# Nanobody edits against bacterial large ribosomal subunit protein bL21

The nanobody covered a surface of bL21 made of several β-strands and an adjoining loop, where nonpolar side chains lay among charged ones. All structures were computed rather than measured, so every effect on binding is a prediction.

Target sequence: MYAVINFKGHQYKVKEGDKFVVNRLETEEGKNLTVKEVLMTFDEAETDIKVGHPFVEGGKVELKVLSHRLGDKIRVFKMKAKKRYMRNKGHRQNETVVEVVKIG

Starting nanobody: DVQLVESGGGLVQAGGSLGLSCAASGTTSDQDEMGWYRQAPGKQREMVATSLSDKTINYADSAKGRFTISRDNAKNTVYLQMNSLKPEDTAVYYCNYLDLRRGRPGKNYWGQGTQVTVSS

The two are predicted to dock like this:
């Protein structure tokens, strides 16, 4: 079973067992959180498709927080004449790795 | 493309020890998870141990206290030391590499598997 969820301003197509990286969450490592903004669910055969208006009624996706970390270094484009951002070459975004533990 | 080469499987007596290794090549990111899964005849593949970005380690309940996962980042190689082996540990052991990605599910790569047989 797949779900399309709206989470922190982004849409994700997920299935149980998927792991992915999001911006840092407040939820502690090892704890779960529930996403109720489920746009759509469907099976692999596409025989049982539910589309939300905007969210599927009773739909939920449970995520487990696996790890909080600093991500890869990001090259910053903003070398503005007004300010110098030389330190920006070493910037890393705070990230959280999550796992989809249940859909529905 | 990521390729995984497992080694170290074999036949061992109950109570014995065995070390598995898996070398990964073709990796493009330091945001990954490596791990070991196993599949016994007639059973589904199950997680044994995982190492997420060299920091977070997870073990199946059946492996805790007996198995140890470790990584050598310079060789891009993951190891599984298995101690106090039992006949129920008999399975094909698979190396897994998960390429973690922002904004979409990570991509899994699997080795061909190595047989571990524990005789009573």
């Amino acid at each position: 079973m797949y779900a399309v969820i709206n989470f922190k301003g982004h849409q994700y197509k997920v299935k149980e067992g998927d792991k992915f990286v999001v911006n840092r969450l407040e939820t502690e490592e090892g704890k779960n959180l529930t996403v109720k903004e489920v746009l759509m669910t469907f099976d692999e055969a596409e025989t049982d498709i539910k589309v939300g208006h905007p969210f599927v009624e009773g739909g939920k996706v449970e995520l487990k927080v696996l790890s909080h970390r600093l991500g890869d270094k990001i090259r910053v484009f903003k070398m503005k004449a007004k300010k110098r951002y030389m330190r920006n070459k070493g910037h890393r975004q705070n990230e959280t790795v999550v796992e989809v533990v249940k859909i529905g | 493309d990521v390729q995984l080469v497992e080694s170290g499987g074999g036949l061992v007596q109950a109570g014995g020890s065995l070390g598995l290794s898996c070398a990964a090549s073709g990796t493009t990111s330091d945001q990954d998870e490596m791990g070991w899964y196993r599949q016994a005849p007639g059973k589904q593949r199950e997680m044994v141990a995982t190492s997420l970005s060299d920091k977070t380690i997870n073990y199946a309940d059946s492996a805790k206290g007996r198995f140890t996962i470790s990584r050598d980042n310079a060789k891009n190689t993951v190891y599984l030391q298995m101690n106090s082996l039992k006949p129920e540990d008999t399975a094909v052991y698979y190396c897994n590499y998960l390429d973690l990605r922002r904004g979409r599910p990570g991509k899994n790569y699997w080795g061909q598997g190595t047989q571990v047989t524990v005789s009573s």

Numbering is sequential along each chain and follows no antibody scheme. Each trial edited the running best, initially the starting nanobody.

## p.Leu52Thr

Leu52 in CDR2 only grazed target Leu66 and Ser67. With threonine, predicted affinity went down. No reliable pose emerged, and the faint original contacts did not explain the loss.

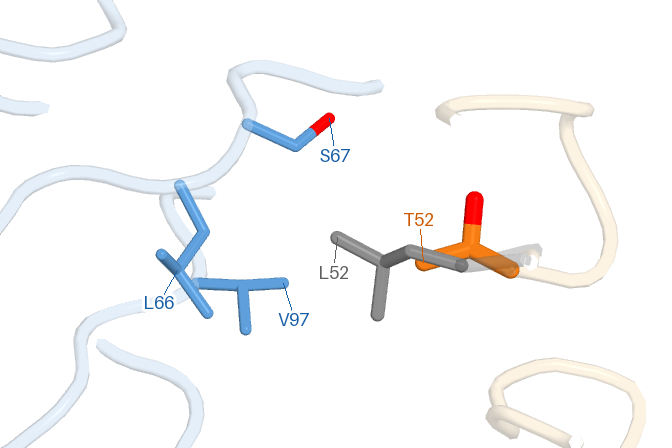
The p.Leu52Thr variant laid onto the earlier pose, with the old side chain gray, the new one orange, and target Leu66, Ser67 and Val97 blue. Here and below, any dashes link polar atoms that lie close in one sampled model; the discussion ignores those that don't recur across predictions.

## p.Arg102Ser

Arg102 in CDR3 lay against target Val21 and formed a salt bridge with Glu95. The serine variant was predicted to associate less readily than the running best. Its placement was uncertain, but serine was probably too short for either contact.

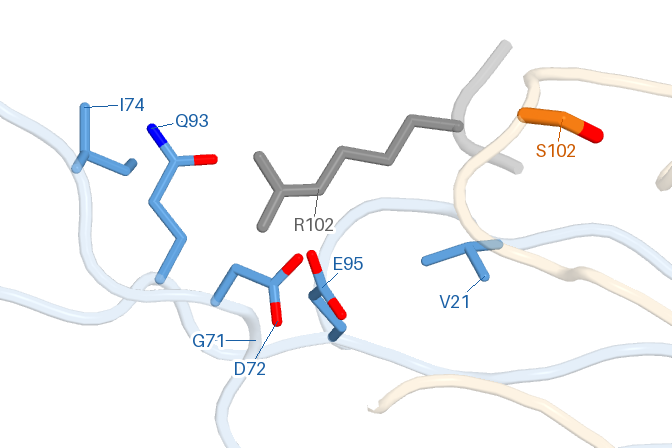
The p.Arg102Ser variant laid onto the earlier pose, with target Val21 and Glu95.

## p.Gln31Phe

Gln31 in CDR1 touched target Arg69 and Asp72 and hydrogen-bonded to Glu95. The phenylalanine variant was expected to bind about as strongly. It gave no dependable pose to explain this and was not kept.

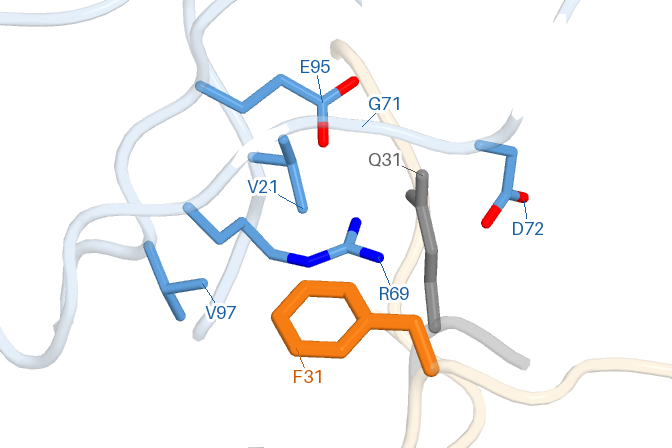
Binder p.Gln31Phe with target Arg69, Asp72 and Glu95.

## p.Leu100Ser/p.Arg104Gly

In CDR3, Leu100 rested on target Lys19 and Val97, while Arg104 brushed target Tyr12 and Phe20. With both replaced, modelled binding worsened. The pose was unresolved; lost nonpolar contact or a floppier loop could have been responsible.

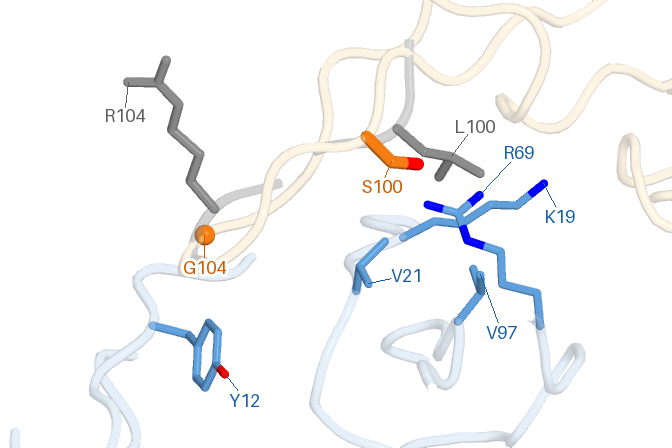
Binder p.Leu100Ser/p.Arg104Gly with target Tyr12, Lys19 and Val97.

## p.Asp30His/p.Leu100Glu

Binder Asp30 sat near the like-charged target Asp72, and binder Leu100 contacted target Lys19 and Val97. Predicted affinity for the double variant fell. No clear pose formed. A carboxylate near Val97 may have been costly, but neither edit was isolated.

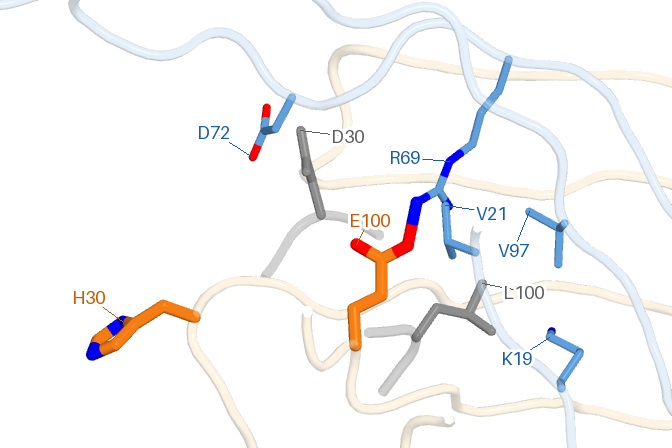
Binder p.Asp30His/p.Leu100Glu with target Lys19, Asp72 and Val97.

## p.Arg102Leu

Binder Arg102 touched target Val21 and paired with Glu95. The leucine variant was predicted to associate far more readily and became the running best. Leu102 nestled against target Val21, Val22, Gln93 and Glu95, suggesting that nonpolar bulk suited this patch better than a salt bridge.

Elsewhere, binder Leu100 shifted from target Val97 to Val21, binder Gln31 traded its hydrogen bond with target Glu95 for bonds to Arg69 and Leu70, and binder Asp30 no longer sat near target Asp72.

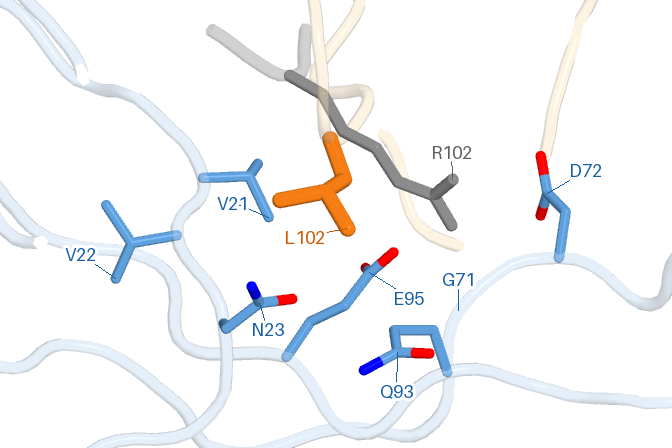
Binder p.Arg102Leu with target Val21, Val22, Gln93 and Glu95.

## p.Pro105Ile

Pro105 in CDR3 had no steady target contact in the running best. The isoleucine variant was expected to bind far more strongly and was carried forward. Ile105 lay against target Tyr12, Asp18 and Phe20, while binder Gly103 and Gly106 gained backbone-to-backbone hydrogen bonds with target Val21 and Lys19, respectively. Isoleucine probably covered the aromatic patch, and removing proline's constraint may have let the loop pair with the strand.

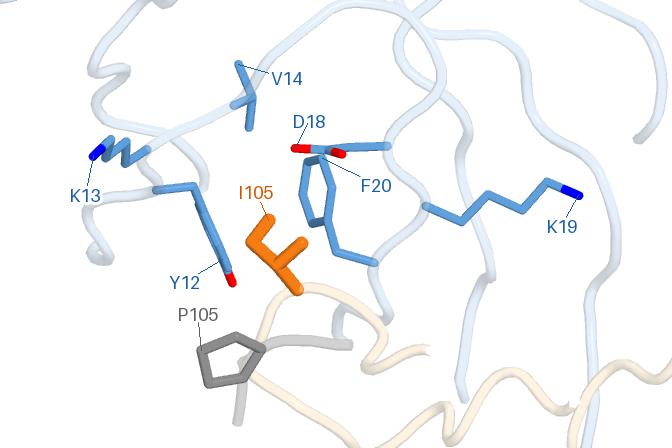
Binder p.Pro105Ile with target Tyr12, Asp18 and Phe20.

## p.Thr56Lys

Thr56 in CDR2 skimmed target Leu66 and Ser67. With lysine, predicted affinity stayed about the same, and the edit was dropped. Lys56 only brushed those residues and target Glu29, consistent with a peripheral position.

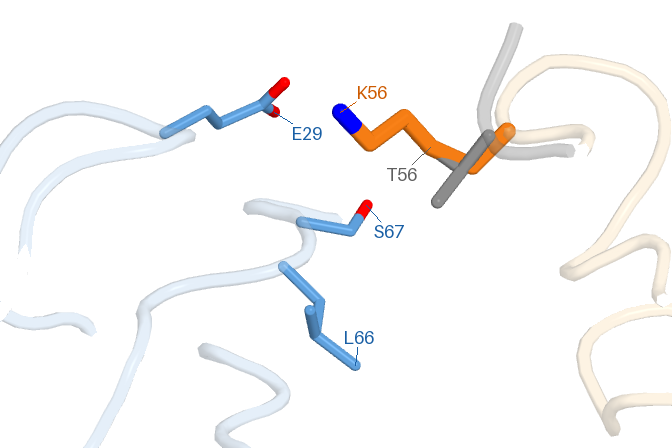
Binder p.Thr56Lys with target Glu29, Leu66 and Ser67.

## p.Leu52His

Binder Leu52 by now rested on target Val97. The histidine variant was predicted to associate far less readily. It could not be placed reliably; a polar ring was probably a poor partner for valine.

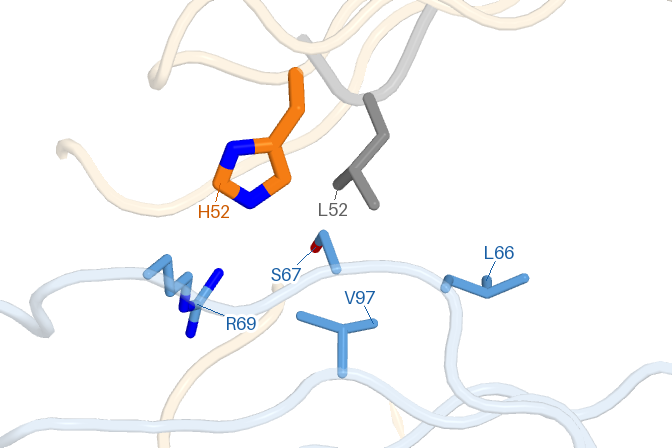
Binder p.Leu52His with target Leu66, Ser67 and Val97.

## p.Thr28Ile/p.Gln31Asn

Binder Thr28 had no lasting contact, while Gln31 touched target Arg69 and Gly71 and hydrogen-bonded to Arg69 and the Leu70 backbone. The variant was expected to bind about as strongly and was not kept. Binder Ile28 found no steady partner. Asn31 retained both bonds and added one to target Asp72 but lost the Gly71 contact, possibly an even trade.

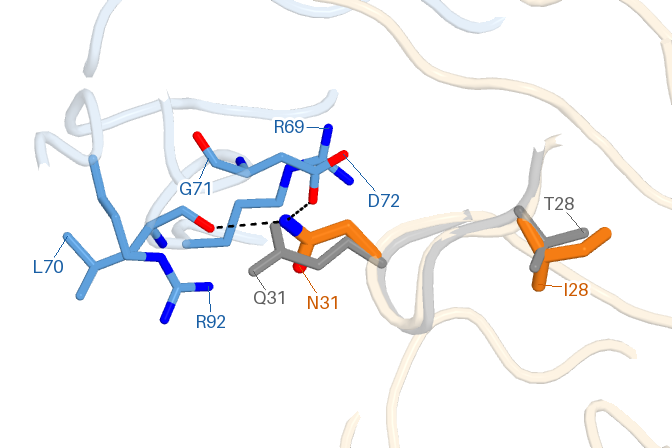
Binder p.Thr28Ile/p.Gln31Asn with target Arg69, Leu70 and Asp72.

## p.Leu100Tyr/p.Arg101Lys

Binder Leu100 contacted target Lys19 and Val21, its backbone bonding to Arg69; binder Arg101 formed a salt bridge with target Asp72. With both edits, modelled binding worsened greatly. Lys101 kept the bridge, and Tyr100 added target Phe20 and Val97 but lost the Arg69 bond. Binder Gln31 and Leu102 also lost contacts, so the larger ring may have displaced its neighbours, although the edits were not separated.

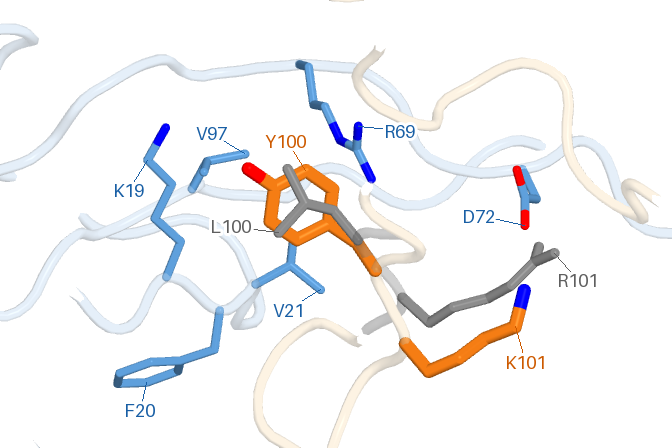
Binder p.Leu100Tyr/p.Arg101Lys with target Lys19, Val21, Arg69 and Asp72.

## p.Gln31Arg

Binder Gln31 lay along target Arg69, Leu70 and Gly71. With arginine, predicted affinity dropped sharply. Arg31 formed salt bridges with target Asp72 and Glu95 but sat near the positive Arg69. Binder Asp54 gained a hydrogen bond to target Ser67, while binder Ser29 and Leu52 lost target Asp72 and Val97, respectively. Repulsion and rearrangement probably outweighed the gains.

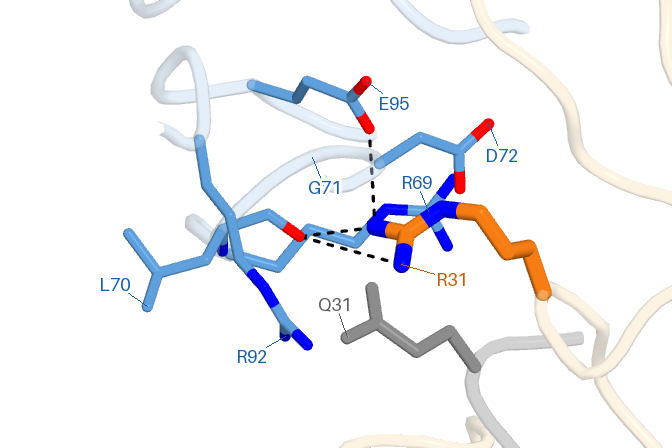
Binder p.Gln31Arg with target Arg69, Asp72 and Glu95.

## p.Leu100Ile

Binder Leu100 engaged target Lys19, Val21 and Arg69. The isoleucine variant was predicted to associate far less readily. Ile100 touched target Phe20 and Val21 but lost Lys19 and the Arg69 hydrogen bond, suggesting that branching nearer the backbone spoiled the fit.

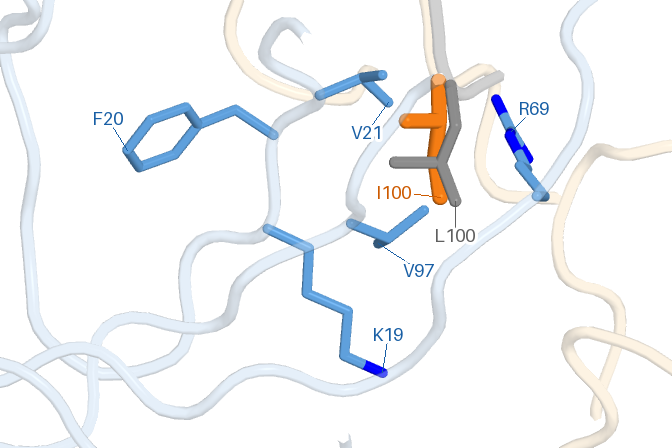
Binder p.Leu100Ile with target Lys19, Phe20, Val21 and Arg69.

## p.Leu100Phe/p.Ile105Pro

Binder Leu100 sat on target Lys19 and Val21, and binder Ile105 covered target Tyr12, Asp18 and Phe20. The variant was expected to bind far less strongly. It had no trustworthy pose. Restoring proline probably undid the earlier gain, leaving phenylalanine's share unknown.

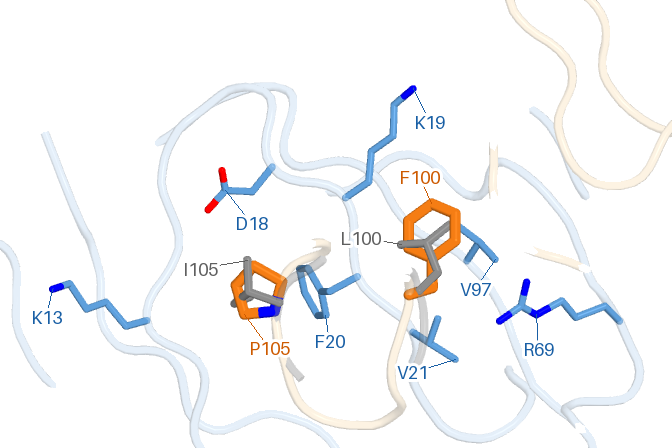
Binder p.Leu100Phe/p.Ile105Pro with target Asp18, Lys19, Phe20 and Val21.

## p.Gln31Glu

Binder Gln31 met target Arg69 and Gly71 and bonded to the Leu70 backbone. With glutamate, modelled binding worsened. Glu31 kept only the Arg69 contacts, and binder Ser29 lost its bond to target Asp72. Unlike an amide, a carboxylate cannot donate a hydrogen bond, which probably cost the link to Leu70.

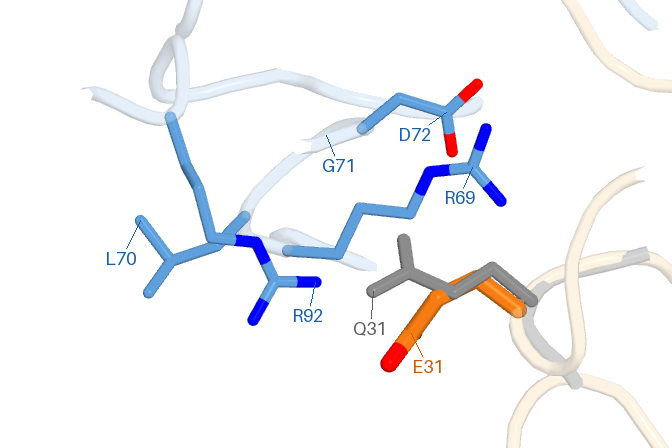
Binder p.Gln31Glu with target Arg69, Leu70 and Asp72.

## p.Gln31Asn/p.Asp99Ser

Binder Gln31 contacted target Arg69, Leu70 and Gly71, whereas Asp99 in CDR3 had no stable target partner. Predicted affinity went up, and both edits were carried forward. Asn31 again hydrogen-bonded to target Arg69, Leu70 and Asp72, Ser99 made no steady contact, and binder Arg101 lost its salt bridge. Because asparagine had brought no gain alongside p.Thr28Ile, Ser99 may have helped indirectly, but the contacts did not show how.

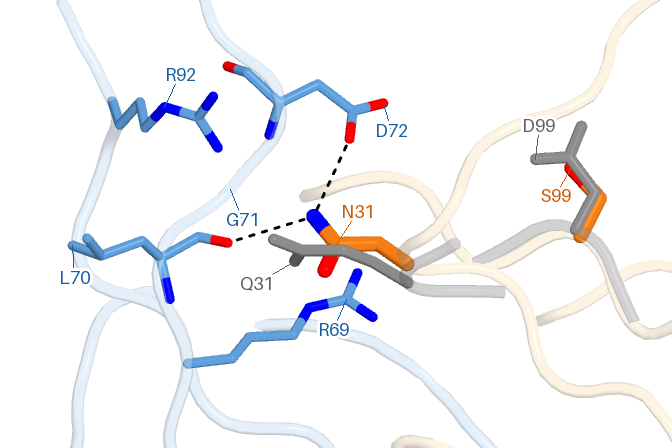
Binder p.Gln31Asn/p.Asp99Ser with target Arg69, Leu70 and Asp72.

## p.Leu52Trp

Binder Leu52 leaned on target Val97. The tryptophan variant was predicted to associate far less readily. Trp52 kept that contact and added target Leu66 and Ser67. These contacts did not explain the loss, though the bulky ring may have strained the fit.

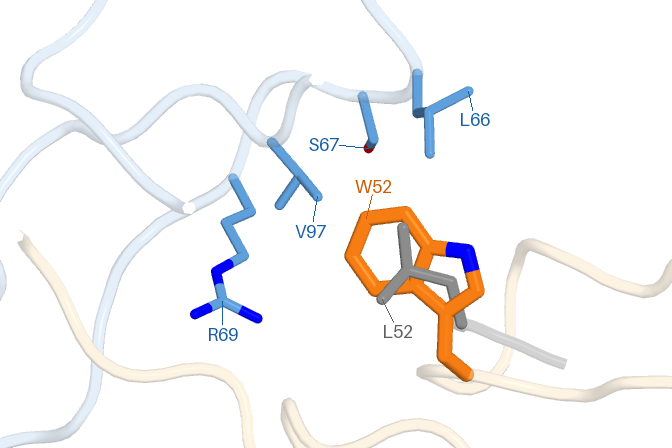
Binder p.Leu52Trp with target Leu66, Ser67 and Val97.

## p.Leu100Lys

Binder Leu100 lay against target Lys19 and Val21 and bonded to Arg69. The lysine variant was expected to bind far less strongly. Its pose was uncertain; a positive charge probably suited neither target Lys19 nor the nonpolar Val21.

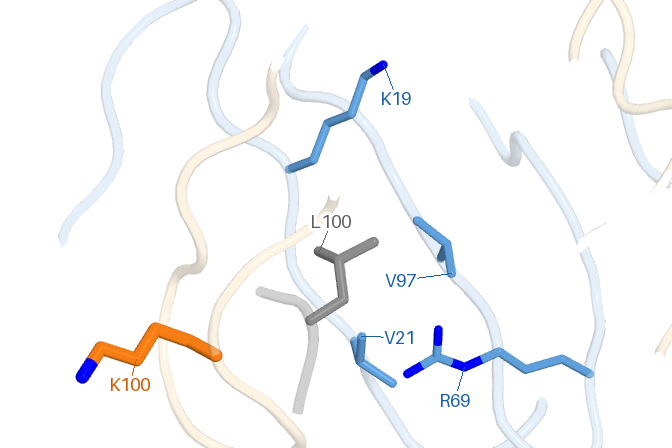
Binder p.Leu100Lys with target Lys19, Val21 and Arg69.

## p.Gln31Asn/p.Asp99Ser/p.Arg102Leu/p.Pro105Ile

The best design overall carried these four edits. It had a confidently modelled interface and was predicted to bind far better than the start.

Final nanobody: DVQLVESGGGLVQAGGSLGLSCAASGTTSDNDEMGWYRQAPGKQREMVATSLSDKTINYADSAKGRFTISRDNAKNTVYLQMNSLKPEDTAVYYCNYLSLRLGRIGKNYWGQGTQVTVSS

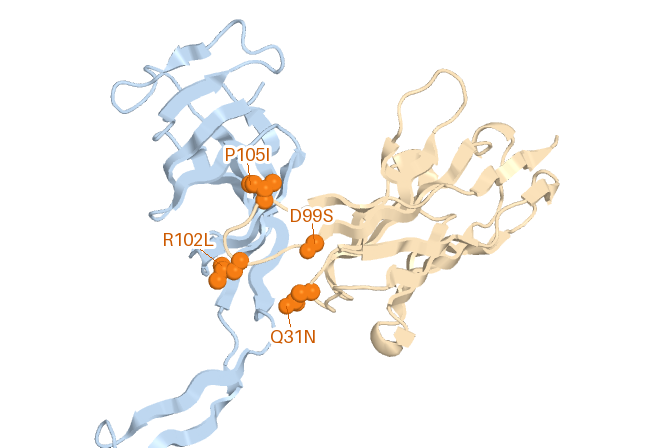
The final complex, with the target pale blue, the binder pale orange, and side chains that differ from the start as orange spheres.

## What the predictions favored

The predictions favored a CDR3 with aliphatic side chains along the target strand: Leu100 on target Lys19 and Val21, Leu102 on target Val21, Val22, Asn23 and Glu95, and Ile105 on target Tyr12, Asp18 and Phe20. Binder Gly103 and Gly106 paired with that strand's backbone. Binder Glu33 and Leu98, never edited, met target Lys19 through a salt bridge and packing.

At the target's Arg69 to Asp72 stretch, the favored design offered neutral hydrogen-bonding groups, namely binder Ser29 and an amide at position 31. Over target Val97, leucine fared best at binder position 52.

On the binder, the predictions argued against charge at 31, polar or bulky replacements at 52, serine or arginine at 102, proline at 105, and replacing Leu100, even with isoleucine.